Redesigning a minibinder against an Hsp90 ATPase activator homologue domain

The target is the Activator of Hsp90 ATPase homologue 1/2-like C-terminal domain-containing protein from Tenacibaculum.

Target sequence: MKPVIVTRIINKSKSEVWNTITNHSKMIQWFFNNIPDFKPEVGFTTEFNVNSGERNFLHVWRVTEVNPQNKIVCEWKYPEYVDKSLWVTFELKKISTNSTEFKVEALGIEYFESFNIPEFKRESCEGGWSYFSDNLKSYLEK

Starting binder: MAEIKVFYFPSQEANLFIDVKDEEGETFIFPYNEESKEKVLSFLKKRLSPEDYERLLEKLKEA

Modelled complex:
Amino acid sequence: MKPVIVTRIINKSKSEVWNTITNHSKMIQWFFNNIPDFKPEVGFTTEFNVNSGERNFLHVWRVTEVNPQNKIVCEWKYPEYVDKSLWVTFELKKISTNSTEFKVEALGIEYFESFNIPEFKRESCEGGWSYFSDNLKSYLEK
Amino acid sequence: MAEIKVFYFPSQEANLFIDVKDEEGETFIFPYNEESKEKVLSFLKKRLSPEDYERLLEKLKEA
């Protein structure tokens, strides 16, 4: 499977970026605003709906891996469509004291492309993560 | 020539988005909905060449 990869340089420390991508109250400022709860703990689960025009997308997340300050992996399901998972990884790398590389890797889009709906196209996945990554960067660097 | 993409993505703001990389290399991604369209189109009309702006309108019709 070929991952979708989006990368941004954020002019904040790795610790600041980590806190912002794993703290629920900050997360809802740059990401989906209706995430009900989040904890960066293996086994944590949450679910929420995103209504997108005529379609609903029930998101079911499960945290599967946490390397504090460095990496978090989340199993990401859309159970309305198929019992298959995307695997979304946020990974941080220190560039300097006040500069961090933020990388999103989304694996498994091929399982969803067969539904022939625009939201499940590879380009849509890349565009969506680019949008959220820009929001994260703007939120942190304000 | 500017790079212009129009894509769908489920979000609370919109399900349709405009992604532009202008000739200076600067990138913009906008949610495109009834609330934002006037502001987004006005901004991009000022930023893009007339030819690129027409390409944007064409892609929006095809979306």

All structures and outcomes here are computational predictions, not measurements, and may be mistaken.

1. The first mutant was Y8K/F30L/E34K/K39E. In the binder's first strand, Tyr8 lay against the target's Pro118 and Glu119 and made a backbone hydrogen bond to its Ser124. The other positions had no steady target contact. The mutant ranked far lower than the starting design, and no reliable binding pose emerged. Losing the aromatic ring is a plausible cause, though the accompanying swaps may have contributed.

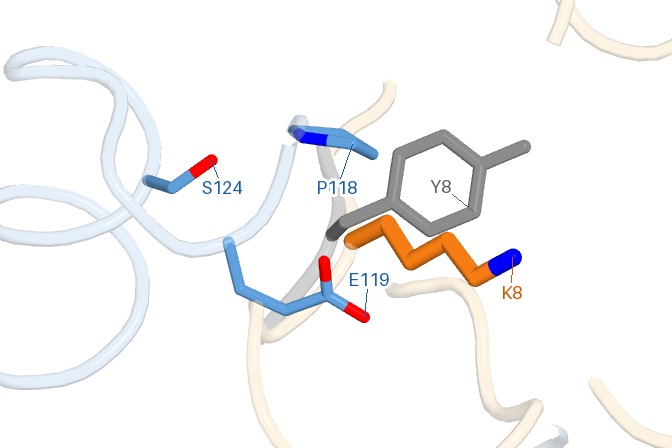
Y8K is overlaid on the earlier pose near target Pro118, Glu119 and Ser124, with the old side chain gray, the new one orange and target residues blue. Here and below, any dashes link polar atoms that lie close in one sampled model; the text counts only contacts that most of the models share.

2. Next came F9H/P10V/I29E/P31R. The binder's loop residue Phe9 sat on target Gly128 and Phe132, and Pro10 on Phe57 and Glu119. In the third strand, Ile29 covered target Ser130 and Tyr131, with Pro31 also against Tyr131. The modelled interface deteriorated sharply, leaving the binder's placement uncertain. Polar and charged groups probably suited these nonpolar contacts poorly.

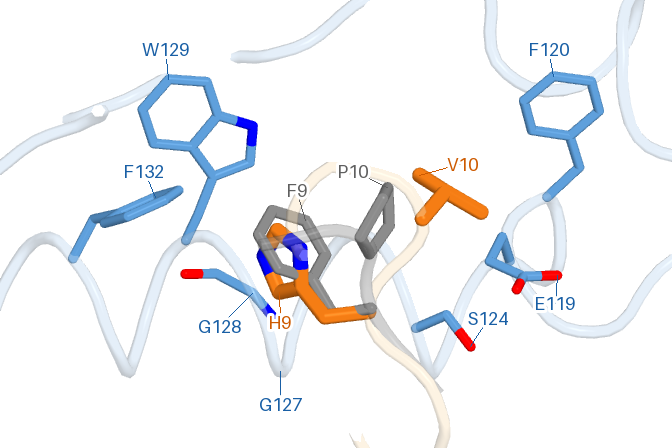
F9H and P10V are overlaid on the earlier pose near target Glu119, Gly128 and Phe132.

3. In F7Y/Q12T/E13M/I29M, the binder's Phe7 had rested on target Ser124 and Gly127. Gln12 had touched target Phe32 and Asn33 and hydrogen-bonded to Asn34, Glu13 had grazed Tyr131, and Ile29 had covered Ser130 and Tyr131. This mutant underperformed badly in silico, with no dependable pose. An added hydroxyl or a floppier side chain might spoil a close fit, but no single swap could be blamed.

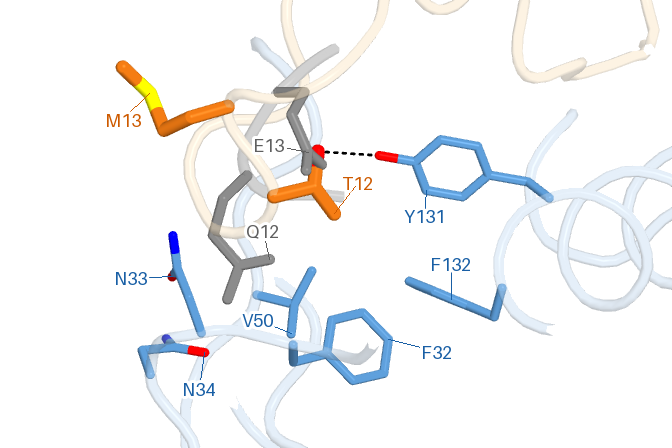
Q12T and E13M are shown near target Phe32, Asn33, Asn34 and Tyr131.

4. P10H/Q12Y/F17W/P31I changed the binder's Pro10, next to target Phe57 and Glu119, and Gln12, next to the target's Phe32–Asn34 loop. It also replaced Phe17 and Pro31, which both leaned on target Tyr131. The combination was predicted to weaken binding greatly and gave no convincing complex. Every new side chain was larger, so crowding was possible, as was a loss of rigidity from removing the prolines.

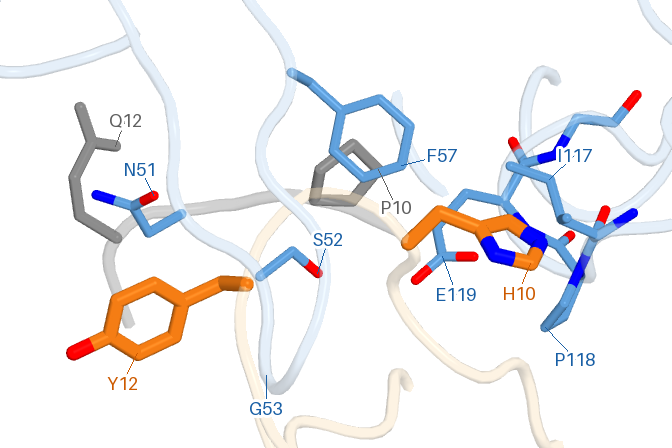
Q12Y and P10H are overlaid on the earlier pose near target Ser52, Phe57 and Glu119.

5. Q12S/D19R shortened the binder's Gln12, which had reached target Phe32, Asn33 and Asn34, and reversed the charge of Asp19, a second-strand residue with no steady partner. The modelled interface improved, and this mutant became the baseline. Ser12 nestled against target Asn33 and hydrogen-bonded to both its side chain and backbone, while Arg19 brushed Glu126, Gly127 and Ser130. Elsewhere, binder Lys5 gained a salt bridge to target Glu123, and Pro10 reached Val50. A short polar residue may have let the loop settle closer, and arginine plausibly suited the acidic neighborhood better than aspartate. Their contributions were not separated.

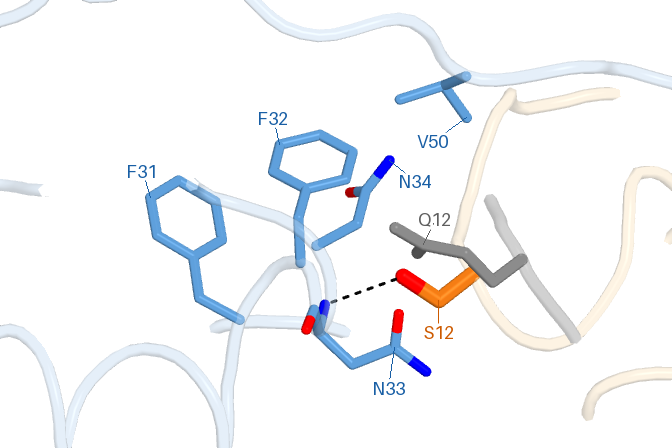
Q12S is shown beside target Phe32, Asn33 and Asn34.

6. Of the binder residues changed in K5R/F30L/K46E/K61R, only Lys5 had a steady target contact, its salt bridge to Glu123. The mutant ranked higher, and all its swaps were carried forward. Arg5 kept the bridge, and the other new residues stayed clear of the target. In this baseline, binder Arg19 also formed a salt bridge with target Glu126. Arginine's broad charged tip may pair well with these glutamates, but the remote swaps could also have mattered. F30L, shared with the first mutant, was evidently tolerable here.

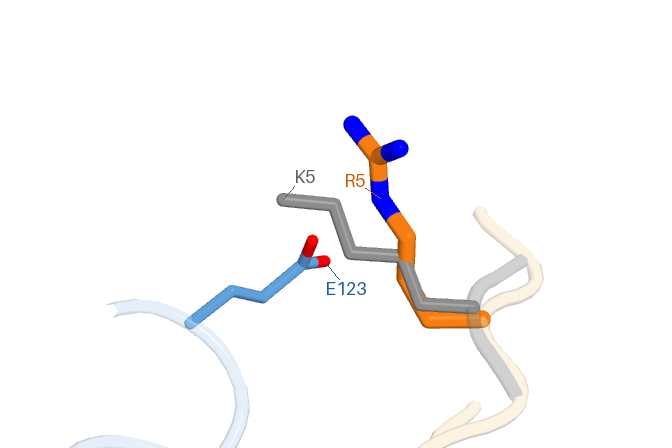
K5R is shown beside target Glu123.

7. P10L/E13I/R19V/I29L put aliphatic side chains across the binding face. Pro10 had touched target Val50, Phe57 and Glu119, Glu13 had hydrogen-bonded to Tyr131, Arg19 had paired with Glu126, and Ile29 had lain on Ser130 and Tyr131. The swaps were expected to hurt considerably, and the pose became unreliable. Extra hydrophobicity apparently could not make up for the polar partners and shapes it replaced.

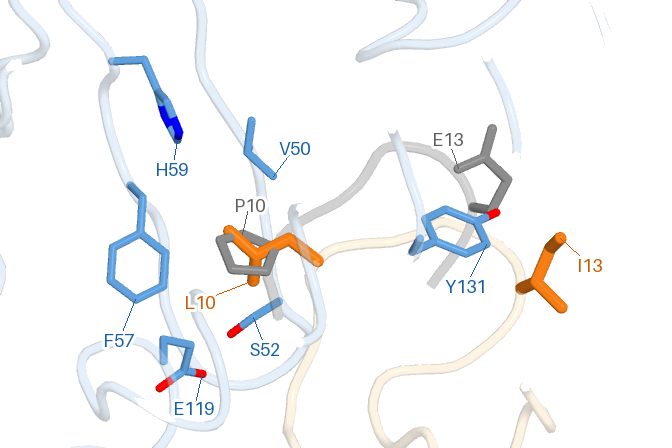
P10L and E13I are shown near target Val50, Phe57, Glu119 and Tyr131.

8. F7K/Y8F altered the neighboring aromatics of the binder's first strand. Phe7 had covered target Ser124 and Gly127, while Tyr8 had met Pro118, Glu119 and Ser124. The pair fell far below the baseline in the ranking and could not be docked with confidence. Glycine leaves a helix surface exposed for a flat ring to cover, so lysine at position 7 seems the likelier problem. Loss of the Tyr8 hydroxyl was not tested alone.

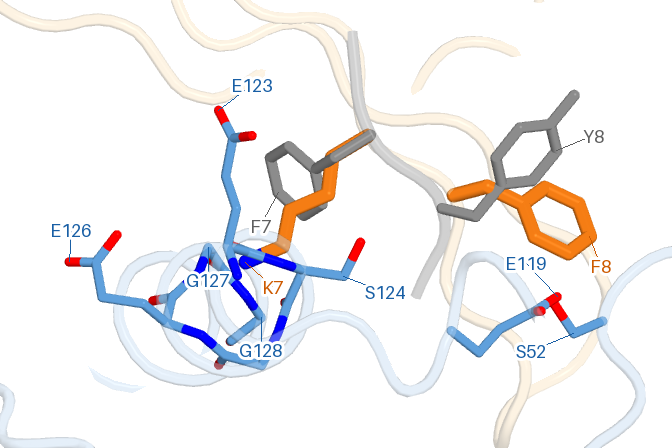
F7K and Y8F are overlaid on the earlier pose near target Glu119, Ser124 and Gly127.

9. S12Q/R19S/S36T/E46K replaced the binder's Ser12, hydrogen-bonded to target Asn33, and Arg19, paired with Glu126. The helix residues Ser36 and Glu46 had no steady target contact. In silico, the mutant underperformed by a wide margin. Gln12 resumed its original contacts with target Phe32, Asn33 and Asn34, and Ser19 found no partner. Binder Arg5 picked up Glu126, but Ser11 lost its contact with target Phe132. The result fitted the idea that Ser12, Arg19 or both were valuable.

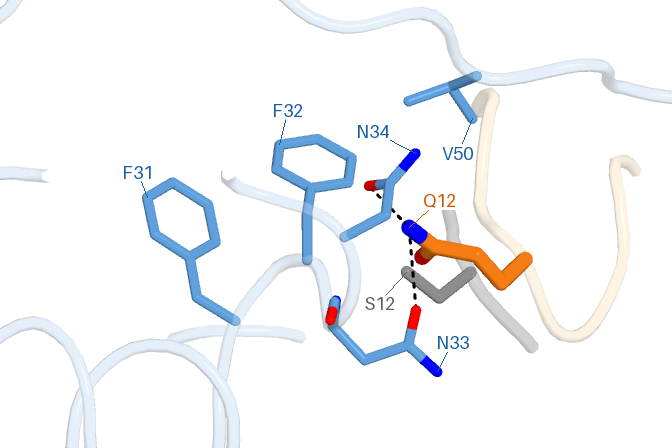
S12Q is shown beside target Phe32, Asn33 and Asn34.

10. S12N/R19Y changed only the binder's Ser12 and Arg19, the partners of target Asn33 and Glu126. It ranked lower than the baseline. Asn12 hydrogen-bonded to target Asn34 and the Asn51 backbone and touched Val50, while Tyr19 made no lasting contact. Binder Pro10 lost Val50, and Ser11 lost Phe132. The new hydrogen bonds seemingly did not repay the lost salt bridge and looser loop packing.

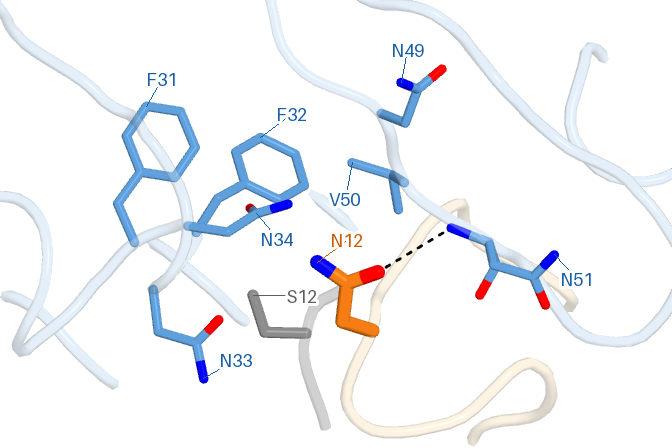
S12N is shown among target Asn33, Asn34, Val50 and Asn51.

11. With S12P/K37E, the binder's Ser12, bonded to target Asn33, was swapped along with Lys37, a helix residue without a target partner. The modelled interface deteriorated. Pro12 rested on target Phe32 and Asn33 without hydrogen bonding, Glu37 stayed uninvolved, and binder Ser11 again lost Phe132. Proline has neither a hydroxyl nor a backbone NH to donate. Since Arg19 was retained, this was the clearest hint that serine itself mattered.

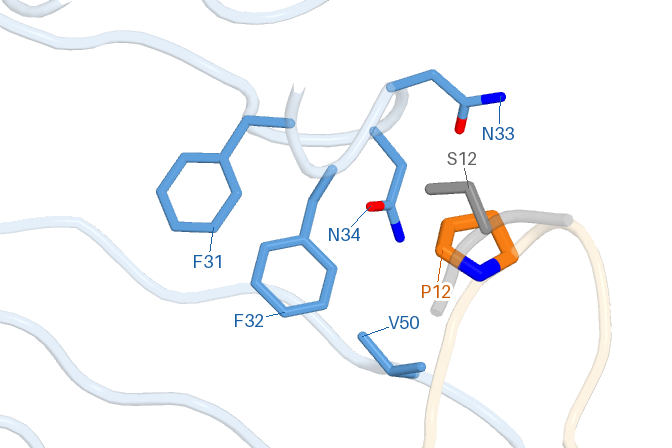
S12P is shown beside target Phe32, Asn33 and Asn34.

12. N15Y/F17W/R19V/I29V involved the binder's Asn15, which touched target Ser52, and Arg19, which paired with Glu126. Phe17 and Ile29 both met target Tyr131, with Ile29 also on Ser130. Predicted binding weakened severely, and no trustworthy pose remained. Larger rings may have crowded the interface, while the valines gave up a charge and some packing surface.

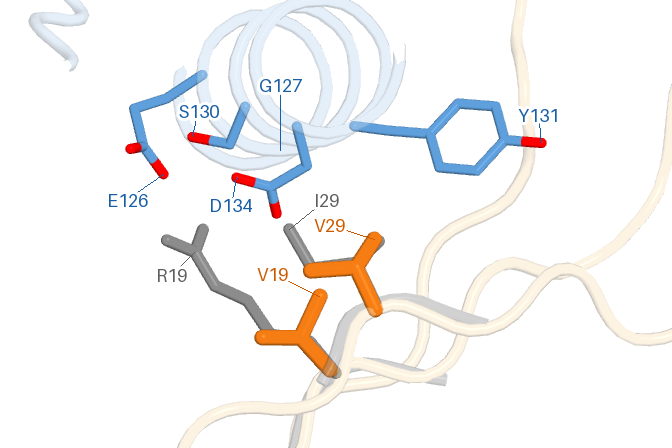
I29V and R19V are overlaid on the earlier pose near target Glu126, Ser130 and Tyr131.

13. N15Y/R19W placed aromatics where the binder's Asn15 had met target Ser52 and Arg19 had met Glu126. This mutant ranked much lower, without a settled binding mode. Both sites face polar target residues, which may have little use for bulky rings. An aromatic at position 19 had still allowed a pose in mutant 10, so Tyr15 or tryptophan's extra size may have done further damage.

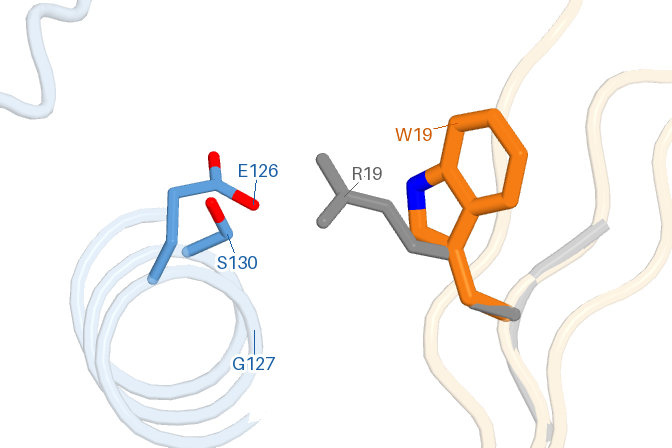
R19W is overlaid on the earlier pose near target Glu126, Gly127 and Ser130.

14. Y8W/E13A enlarged the binder's Tyr8, which contacted target Pro118, Glu119 and Ser124, and trimmed Glu13, which hydrogen-bonded to Tyr131. The pair was expected to hurt binding substantially. Trp8 nevertheless kept the same partners and the backbone hydrogen bond, while Ala13 only skimmed Tyr131. The missing Glu13 hydrogen bond or a poorer fit of the larger ring could have contributed, but the contacts did not explain so large a drop.

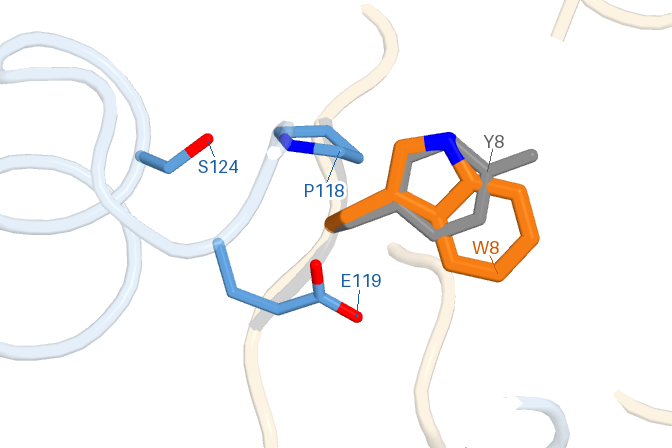
Y8W is shown beside target Pro118, Glu119 and Ser124.

15. I18V/N33T changed the binder's Ile18, in the second strand, and its own Asn33, in a loop. Neither had a steady contact with the target. The mutant outperformed the baseline in silico and took its place. Val18 and Thr33 made no steady target contacts either, so the interface offered no direct explanation. A subtle effect on the binder's fold was possible.

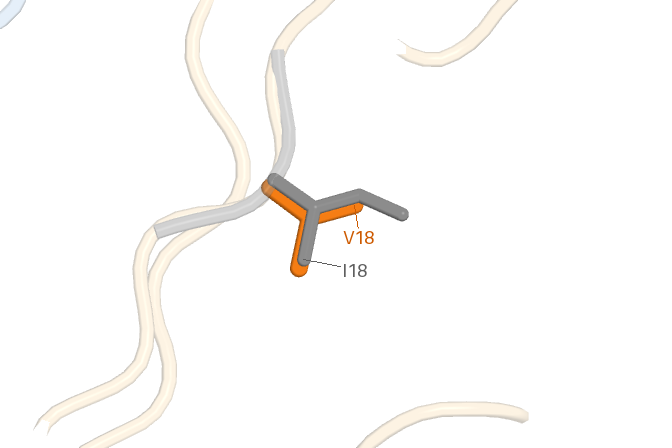
I18V is shown with no target residue close enough to be drawn.

16. F9L/P31Q replaced the binder's Phe9, by now lying on target Cys125, Gly128 and Phe132, and Pro31, which sat against Tyr131. The modelled interface deteriorated heavily, and the pose was no longer credible. Leucine may not cover the surface around Gly128 as a flat ring does, and flexible, polar glutamine may be a poor substitute for proline against a tyrosine.

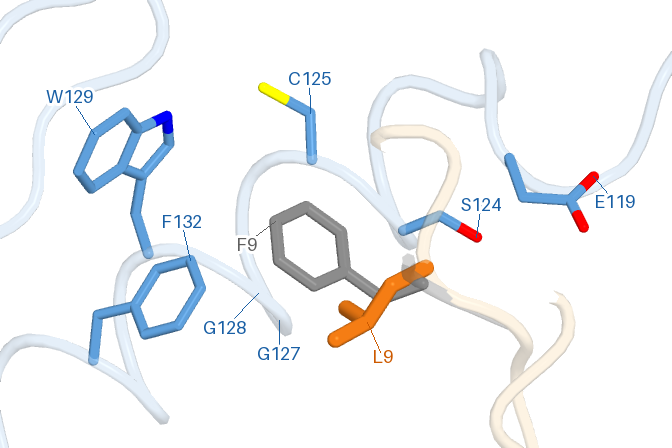
F9L is overlaid on the earlier pose near target Cys125, Gly128 and Phe132.

17. In F9E/I29G, the binder gave up Phe9, packed against target Cys125, Gly128 and Phe132, and Ile29, packed against Ser130 and Tyr131. The mutant ranked far lower. It adopted a different pose, with Glu9 touching target Thr45 and Gly29 making backbone hydrogen bonds to Thr46 and Glu47. Removing these hydrophobic side chains probably left too little to hold it at the original site.

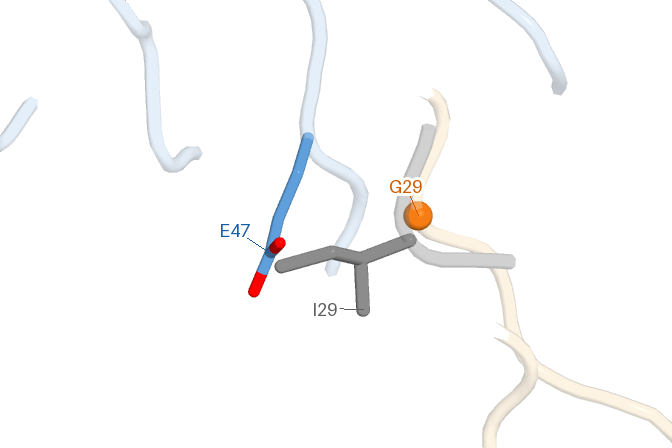
I29G is shown near target Glu47, with the old binder overlaid on the new pose.

18. S11V/S12E/E13K/F17V rewrote part of the binder's loop and second strand. Ser11 had touched target Phe132, Ser12 had bonded to Asn33, Glu13 had lightly brushed Phe31 and Tyr131, and Phe17 had rested on Tyr131. These swaps were predicted to weaken binding drastically, and no clear pose was found. Glutamate may have been too long for serine's place, and valine too small to replace the ring, though neither was tested alone.

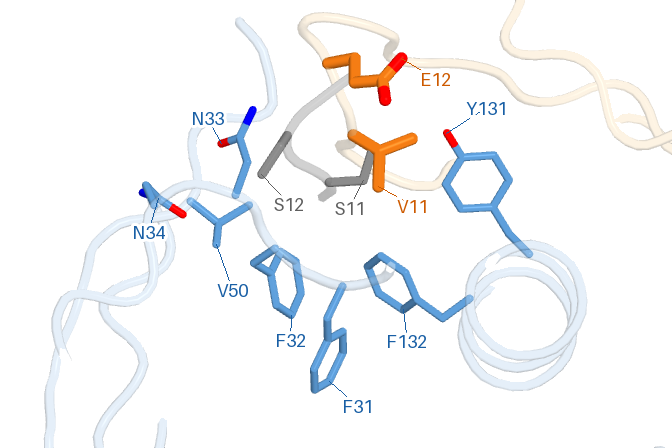
S12E and S11V are shown near target Phe32, Asn33 and Phe132.

The best design overall was mutant 15, which ranked far higher than the start and had a confidently predicted interface. It carried K5R/Q12S/I18V/D19R/F30L/N33T/K46E/K61R.

Final binder: MAEIRVFYFPSSEANLFVRVKDEEGETFILPYTEESKEKVLSFLKERLSPEDYERLLEKLREA

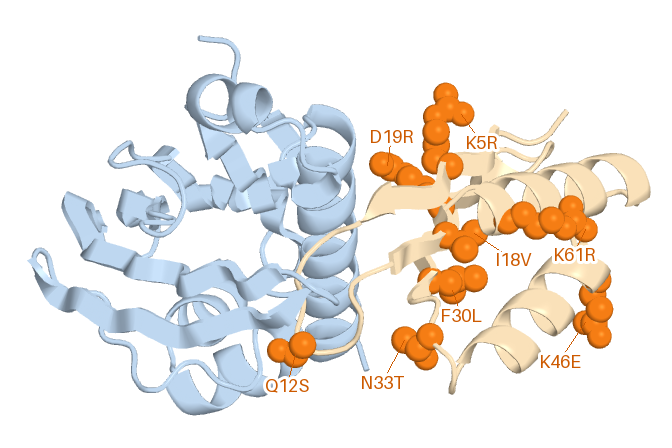
The final complex is shown with the target pale blue, the binder pale orange and the side chains that differ from the start as orange spheres.

For this target, the predictions favor keeping a closely fitted nonpolar core. The binder's Phe7 and Phe9 cover the helix surface around target Gly127 and Gly128, Tyr8 lies on Pro118 and Glu119, and Pro10 meets Val50 and Phe57. Phe17, Ile29 and Pro31 gather around target Tyr131. Around that core, the models prefer small polar binder residues: Ser11 by target Phe132, Ser12 bonded to Asn33, and Asn15 by Ser52. They also favor arginines at positions 5 and 19, opposite target Glu123 and Glu126.

The predictions argue against putting charges into the core, resizing its side chains, replacing its prolines, or adding bulky rings at the polar edges. Because the swaps came in groups, this guidance is firmer for the pattern as a whole than for any single position.